The binder covers a patch of the sulfur carrier protein ThiS, from Bacillota, that runs from a turn near the N-terminus, across the last strand and out along the C-terminal tail, with a helix at one side. The binder is a 74-residue helical miniprotein. Every structure and every effect on binding described here is computed, and none is measured.

Target sequence: MIKVNGHDVEWVEGLTVAALLEKLSKDDRFTYAINSTTTVMINREVIPRNDYPVRLLQEGDVILLYPQLMGG

Starting binder: SPELRAINAVIRYGPEYVQGGGPDLDALAERLAKMEDPEEILEKALRLFKRMFSEEEVEKFKEMVEELRKKLAQ

The predicted pose of the binder on its target:
């Protein structure tokens, strides 16, 4: 299991950040957290968007997802 | 807007704090003290954080907000 915004989420070997975001974009718990402005932080490290397709998650990782509020 | 940027700043500090990091809350409080209504900014940030995070993470975020309130009262 991994933690995403404090929620337990199933982990499988080979899970990338991109795959996680695609899976969670369909999950009602993450509706407000996932959009084009979302920052991904894993264990205090901000993950660059270019790394999403290749950055692997590990069992027990703590992930925080947060969008930027826009003025419009 | 400066208000939205301040709300974003408070929310952005939340993930670092919740993971046991030590964001510079003094600097954030100093920034908030320059705003027209710092408490309104904190309340809005907390409301948004509650919509995105689990109850456990929200309780940790509330601890951060309380620390900021104490610093603002100084």
């Amino acid at each position: 299991m991994i933690k995403v915004n404090g929620h337990d989420v199933e982990w499988v070997e080979g899970l990338t950040v991109a795959a996680l975001l695609e899976k969670l974009s369909k999950d009602d718990r993450f509706t407000y957290a996932i959009n084009s402005t979302t920052t991904v932080m894993i264990n205090r490290e901000v993950i660059p968007r270019n790394d999403y397709p290749v950055r692997l998650l590990q069992e027990g990782d703590v992930i925080l997802l947060y969008p930027q509020l826009m003025g419009g | 807007s400066p208000e939205l940027r301040a709300i974003n700043a408070v929310i952005r500090y939340g993930p670092e704090y919740v993971q046991g990091g030590g964001p510079d809350l003094d600097a954030l409080a100093e920034r908030l003290a320059k705003m027209e209504d710092p408490e309104e900014i904190l309340e809005k940030a907390l409301r948004l954080f509650k919509r995105m995070f689990s109850e456990e993470e929200v309780e940790k975020f509330k601890e951060m907000v309380e620390e900021l309130r104490k610093k603002l009262a100084q």

Each step makes replacements in the binder and is compared with the working design, the best one up to that point.

Problem: In the binder's third helix, what does L48->H do?

Solution: It ranks better, and H48 enters the working design. The leucine rests against L69 in the target's tail. Histidine keeps that contact and adds a hydrogen bond to target Y32, although binder I7 loses touch with L69. A ring that can both pack and hydrogen-bond seems to suit a spot between a leucine and a tyrosine.

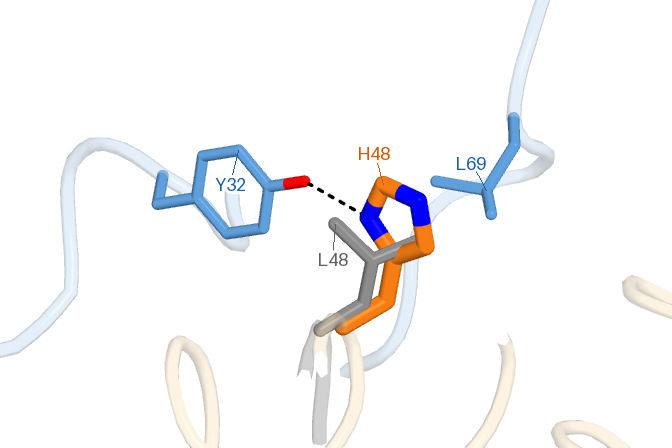
L48->H beside target Y32 and L69, with the old side chain in gray, the new one in orange and target residues in blue. Here and below, any dashes link polar atoms that lie close in one sampled model; the text goes by what most predictions agree on, which may be fewer bonds.

Problem: One turn along that helix, how does M52->N fare?

Solution: Binding is predicted to weaken, so M52 stays. Methionine lies against target Y32, A33, Y66 and P67, while its backbone hydrogen-bonds to target N5. The variant cannot be placed on the target with confidence, so its contacts are unknown. A short, polar amide is probably a poor substitute in these largely nonpolar surroundings.

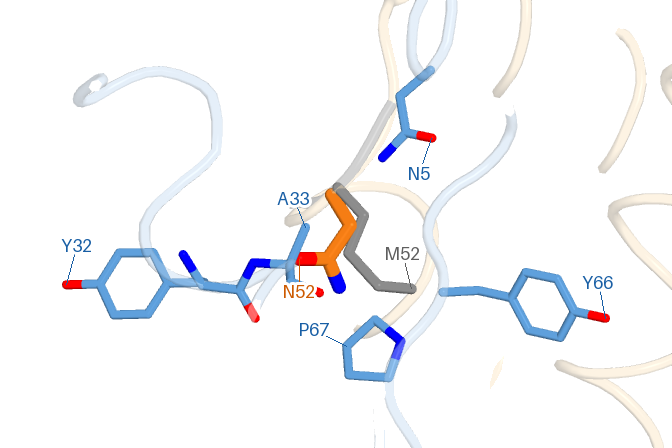
M52->N with target N5, Y32, A33, Y66 and P67.

Problem: What happens with E16->K + M52->P?

Solution: The pair ranks far worse and is dropped. Binder E16, in the first helix, only grazes target M41, whereas M52 is well engaged. No reliable complex emerges. Proline lacks a backbone NH and could distort the end of the third helix, but the charge reversal at 16 may also contribute.

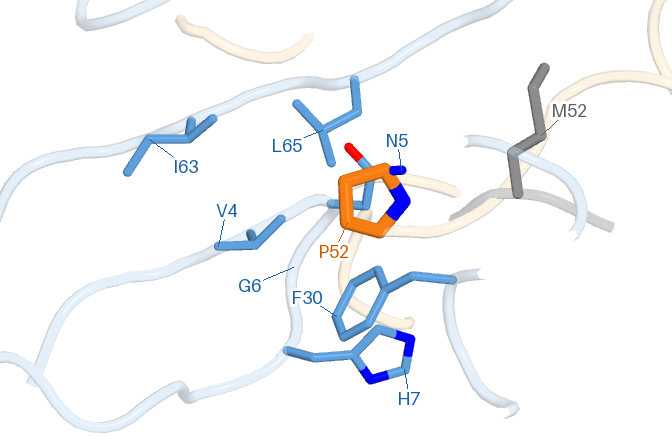
M52->P, with the variant laid onto the earlier design's pose, near target N5, G6, F30 and L65.

Problem: What about an aromatic ring there, M52->F?

Solution: This ranks worse, and the working design is unchanged. Again the binder's placement is uncertain. Phenylalanine is hydrophobic like methionine, so shape may matter too: a flexible chain can settle among target Y32, Y66 and P67 where a rigid ring may not.

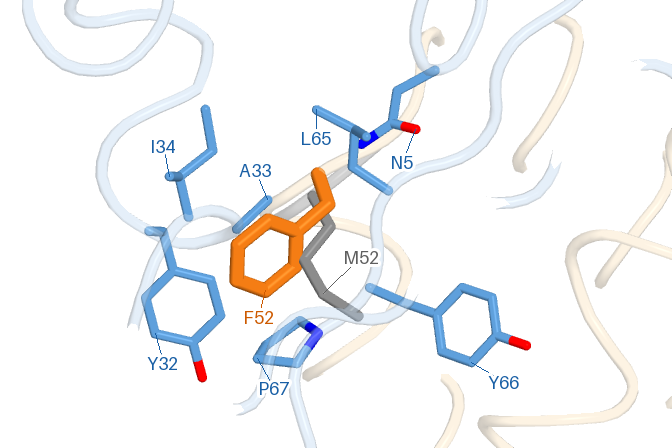
M52->F, with the variant laid onto the earlier design's pose, near target N5, Y32, Y66 and P67.

Problem: Next door in the third helix, does R51->K make a difference?

Solution: Predicted binding is essentially unchanged, and R51 is retained. Both side chains lie against target Y32. Each offers a long, positively charged arm to the ring, so arginine's guanidinium group appears dispensable.

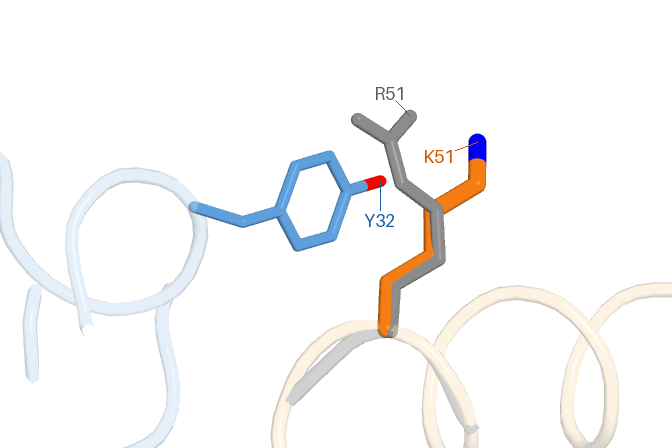
R51->K beside target Y32.

Problem: What if the charge is removed, with R51->Q?

Solution: The variant ranks about level and is not adopted. Glutamine still packs against target Y32 and also hydrogen-bonds to it. Either the charge matters little or the new bond compensates for its loss.

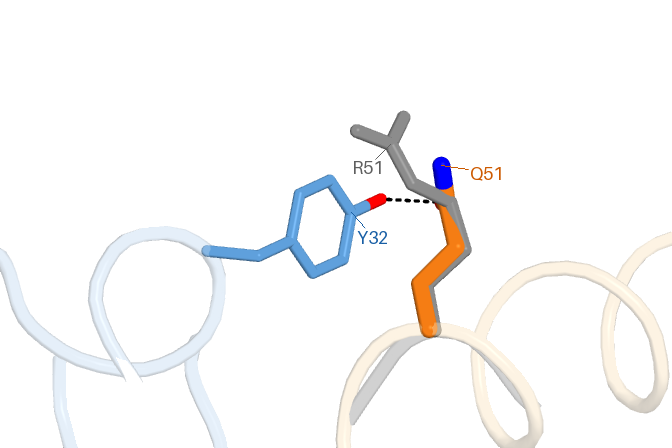
R51->Q beside target Y32.

Problem: In the binder's first helix, what follows from Q19->A?

Solution: The ranking hardly moves, and Q19 remains. Glutamine touches target N43, R44 and L64 and hydrogen-bonds to the backbone of R44. Alanine keeps only a contact with R44. The lost interactions seem to be worth little, perhaps because a polar group gives up bonds with water to make them.

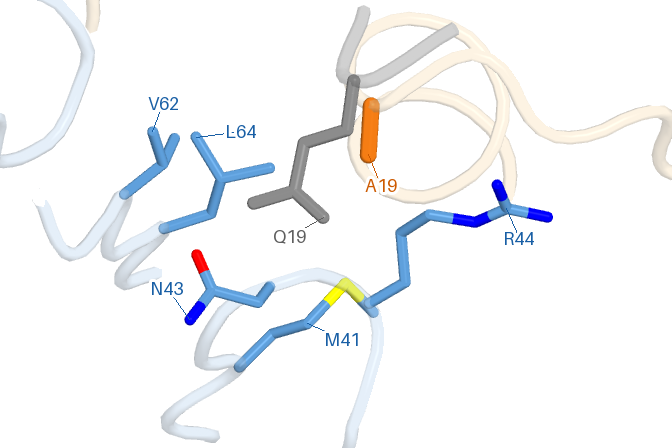
Q19->A with target N43, R44 and L64 among the nearby residues.

Problem: How does R12->V + M52->Y compare?

Solution: Binding is predicted to weaken greatly, and neither replacement is kept. R12, in the binder's first helix, and M52 both touch target Y66, and the variant has no dependable modelled position. Valine shortens the reach at 12, while tyrosine puts another rigid ring at 52. Either or both could be responsible.

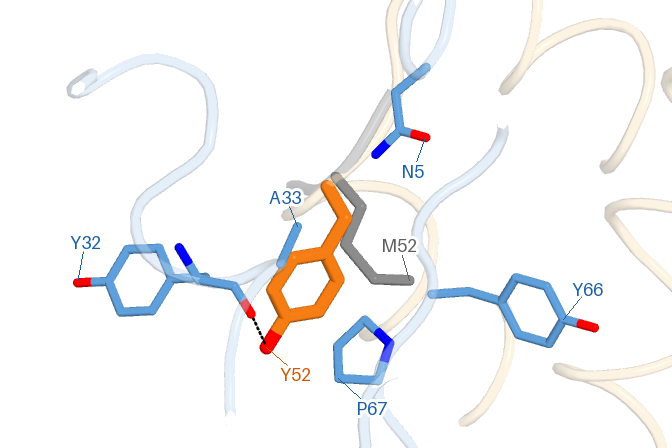
M52->Y with target N5, Y32, A33, Y66 and P67.

Problem: In the binder's fourth helix, what is the effect of E57->Y?

Solution: It ranks far better, and Y57 joins the working design. Glutamate touches only target G6, while tyrosine spreads over N5, G6 and L64. Binder S54 also gains a contact with target H7, though M52 loses A33 and Y66. Glycine leaves the backbone of the turn exposed, and a flat ring plausibly covers both that and the neighbouring leucine better than a carboxylate can.

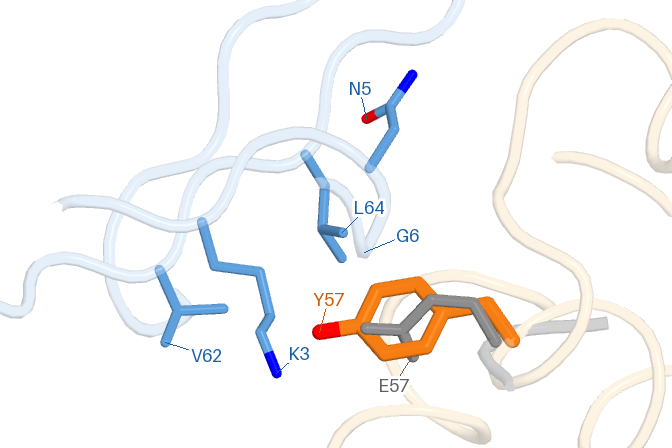
E57->Y with target K3, N5, G6, V62 and L64.

Problem: Where the first helix meets the target's tail, what comes of N8->I + I11->F?

Solution: Together they rank worse and are set aside. Binder N8 touches target Q68 and L69 and hydrogen-bonds to the backbone of L69. Isoleucine retains only the packing on L69. F11 adds target Y66 to the L69 contact that I11 makes, but binder L4 loses L69 and M70, and binder P15 loses M41. The missing hydrogen bond or the bulkier ring may unsettle the tail, and this step cannot separate the two.

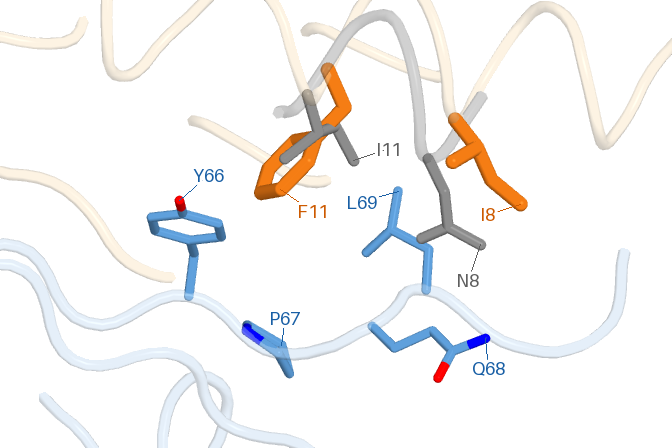
N8->I + I11->F with target Y66, P67, Q68 and L69.

Problem: Back in the third helix, how does R51->A perform?

Solution: The prediction is weaker binding, so arginine stays. Alanine still touches target Y32, and binder M52 regains Y66, so the contacts alone do not explain the decline. A methyl group presumably covers less of the ring than arginine, lysine or glutamine does.

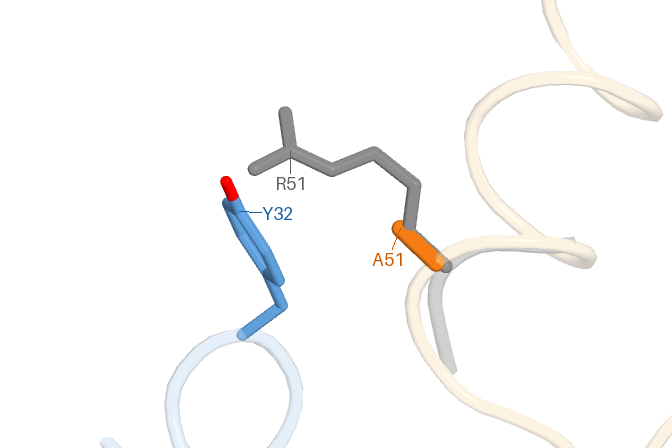
R51->A beside target Y32.

Problem: And R51->W at the same position?

Solution: Tryptophan ranks worse and is not carried forward. It packs against target Y32 as arginine does, but binder S54 loses its contact with target H7. The bulky ring may nudge the adjoining loop. Across the variants at 51, a fairly long, flexible side chain looks most suitable.

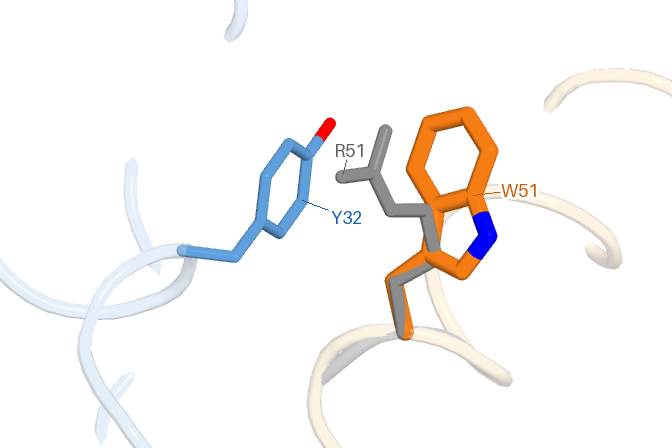
R51->W beside target Y32.

Problem: What does Q19->I + M35->Q bring?

Solution: Binding is predicted to strengthen, and both replacements enter the working design. At this stage Q19 has a backbone hydrogen bond with target R44 and touches L64. Isoleucine gives up the bond and packs against both residues, offering a nonpolar surface that alanine is too small to supply. Binder position 35, in a loop, has no lasting contact with the target before or after. That makes I19 the likelier cause, though neither replacement is tested alone.

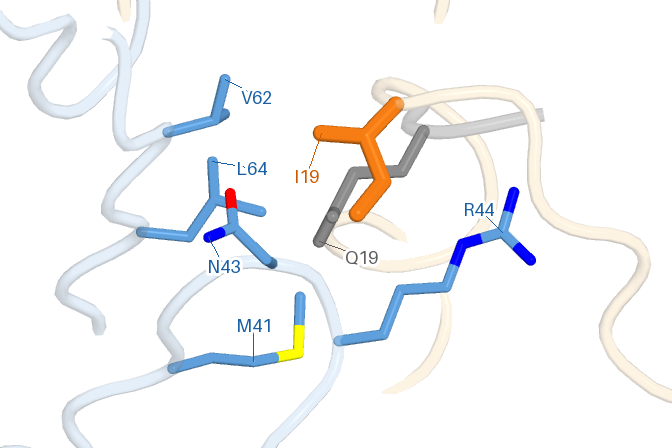
Q19->I with target R44 and L64 among the nearby residues.

Problem: What happens if the fourth helix takes Y57->E?

Solution: The design ranks far worse, and Y57 is kept. Glutamate touches target N5 and G6 and even hydrogen-bonds to the backbone of G6. However, the contact with L64 disappears, as does the one between binder S54 and target H7. This mirrors the earlier result at 57 and suggests that the ring's coverage is worth much more than that hydrogen bond.

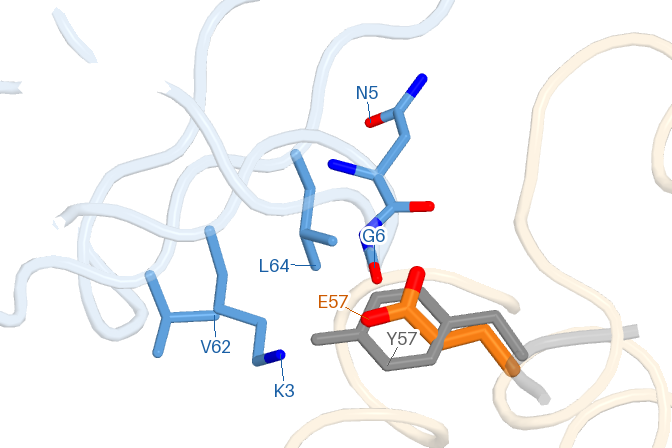
Y57->E with target K3, N5, G6, V62 and L64.

Problem: In the first helix, how does P15->A turn out?

Solution: Alanine ranks better and becomes part of the working design. Proline touches target M41, L64 and Y66. Alanine keeps only Y66, while binder I11 now reaches Y66 as well. The amount of contact does not account for the gain. Alanine restores a backbone NH and favors helix formation, so it may let the helix sit more comfortably against the tyrosine.

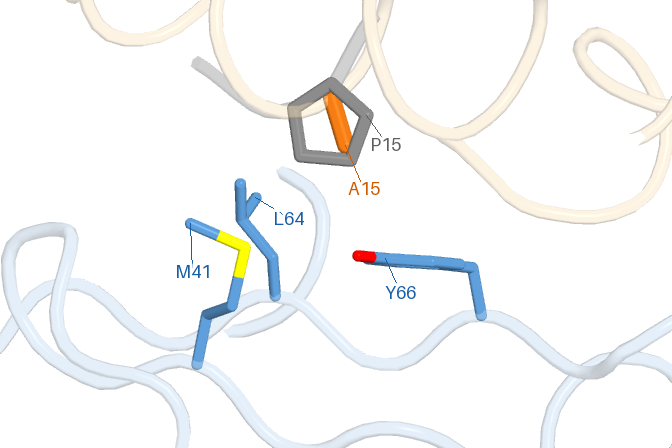
P15->A with target M41, L64 and Y66.

Problem: Near the binder's N-terminus, what does L4->M change?

Solution: The two designs rank about the same, and L4 stays. Leucine and methionine both lie along target L69, M70 and G71. This flexible end of the tail seems to accept either nonpolar shape.

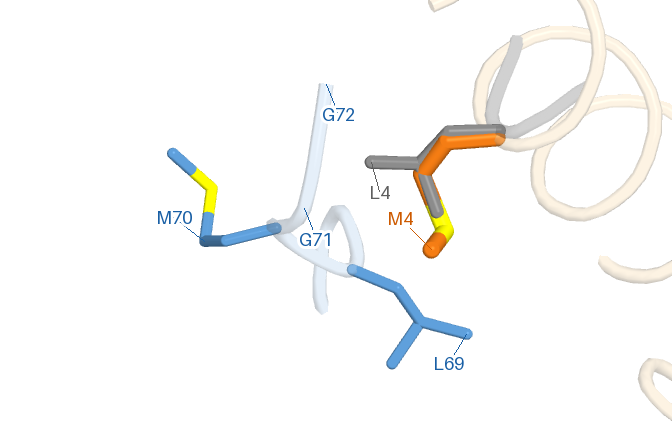
L4->M with target L69, M70, G71 and G72.

The best design overall carries P15->A + Q19->I + M35->Q + L48->H + E57->Y. It ranks far better than the starting binder, and its interface is predicted with confidence.

Final binder: SPELRAINAVIRYGAEYVIGGGPDLDALAERLAKQEDPEEILEKALRHFKRMFSEEYVEKFKEMVEELRKKLAQ

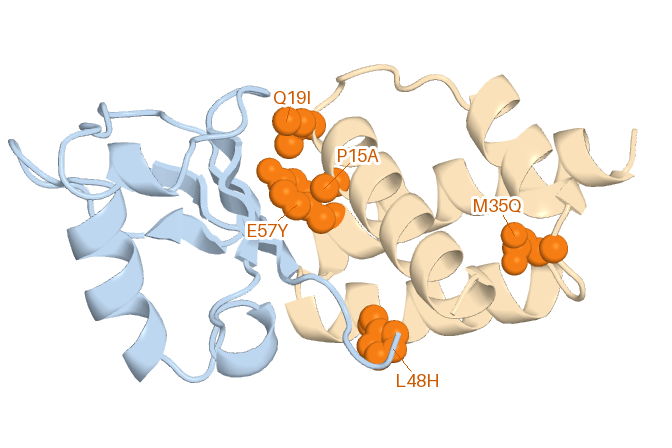
The whole final complex, with the target in pale blue, the binder in pale orange and the side chains that differ from the start as orange spheres.

For this target, the predictions most clearly favor tyrosine over glutamate at binder position 57, covering target N5, G6 and L64. Beside it, the backbones of binder M52 and S54 hydrogen-bond to N5. Around target Y32, they favor flexible methionine at 52, a histidine at 48 that also reaches target L69, and a long side chain at 51, where arginine, lysine and glutamine serve about equally.

Along the binder's first helix, they favor alanine over proline at 15, with I11 and R12 also lying against target Y66, and probably isoleucine at 19 against target R44 and L64. The target's tail is held by the hydrogen bond from binder N8 and by leucine or methionine at 4.

The predictions argue against asparagine or phenylalanine at 52 and against alanine or tryptophan at 51. Proline and tyrosine at 52, like N8->I + I11->F, are suspect, though they are seen only in paired replacements. An added hydrogen bond does not guarantee a gain here, and the favored side chains appear to be those that fit the nonpolar surface without crowding it.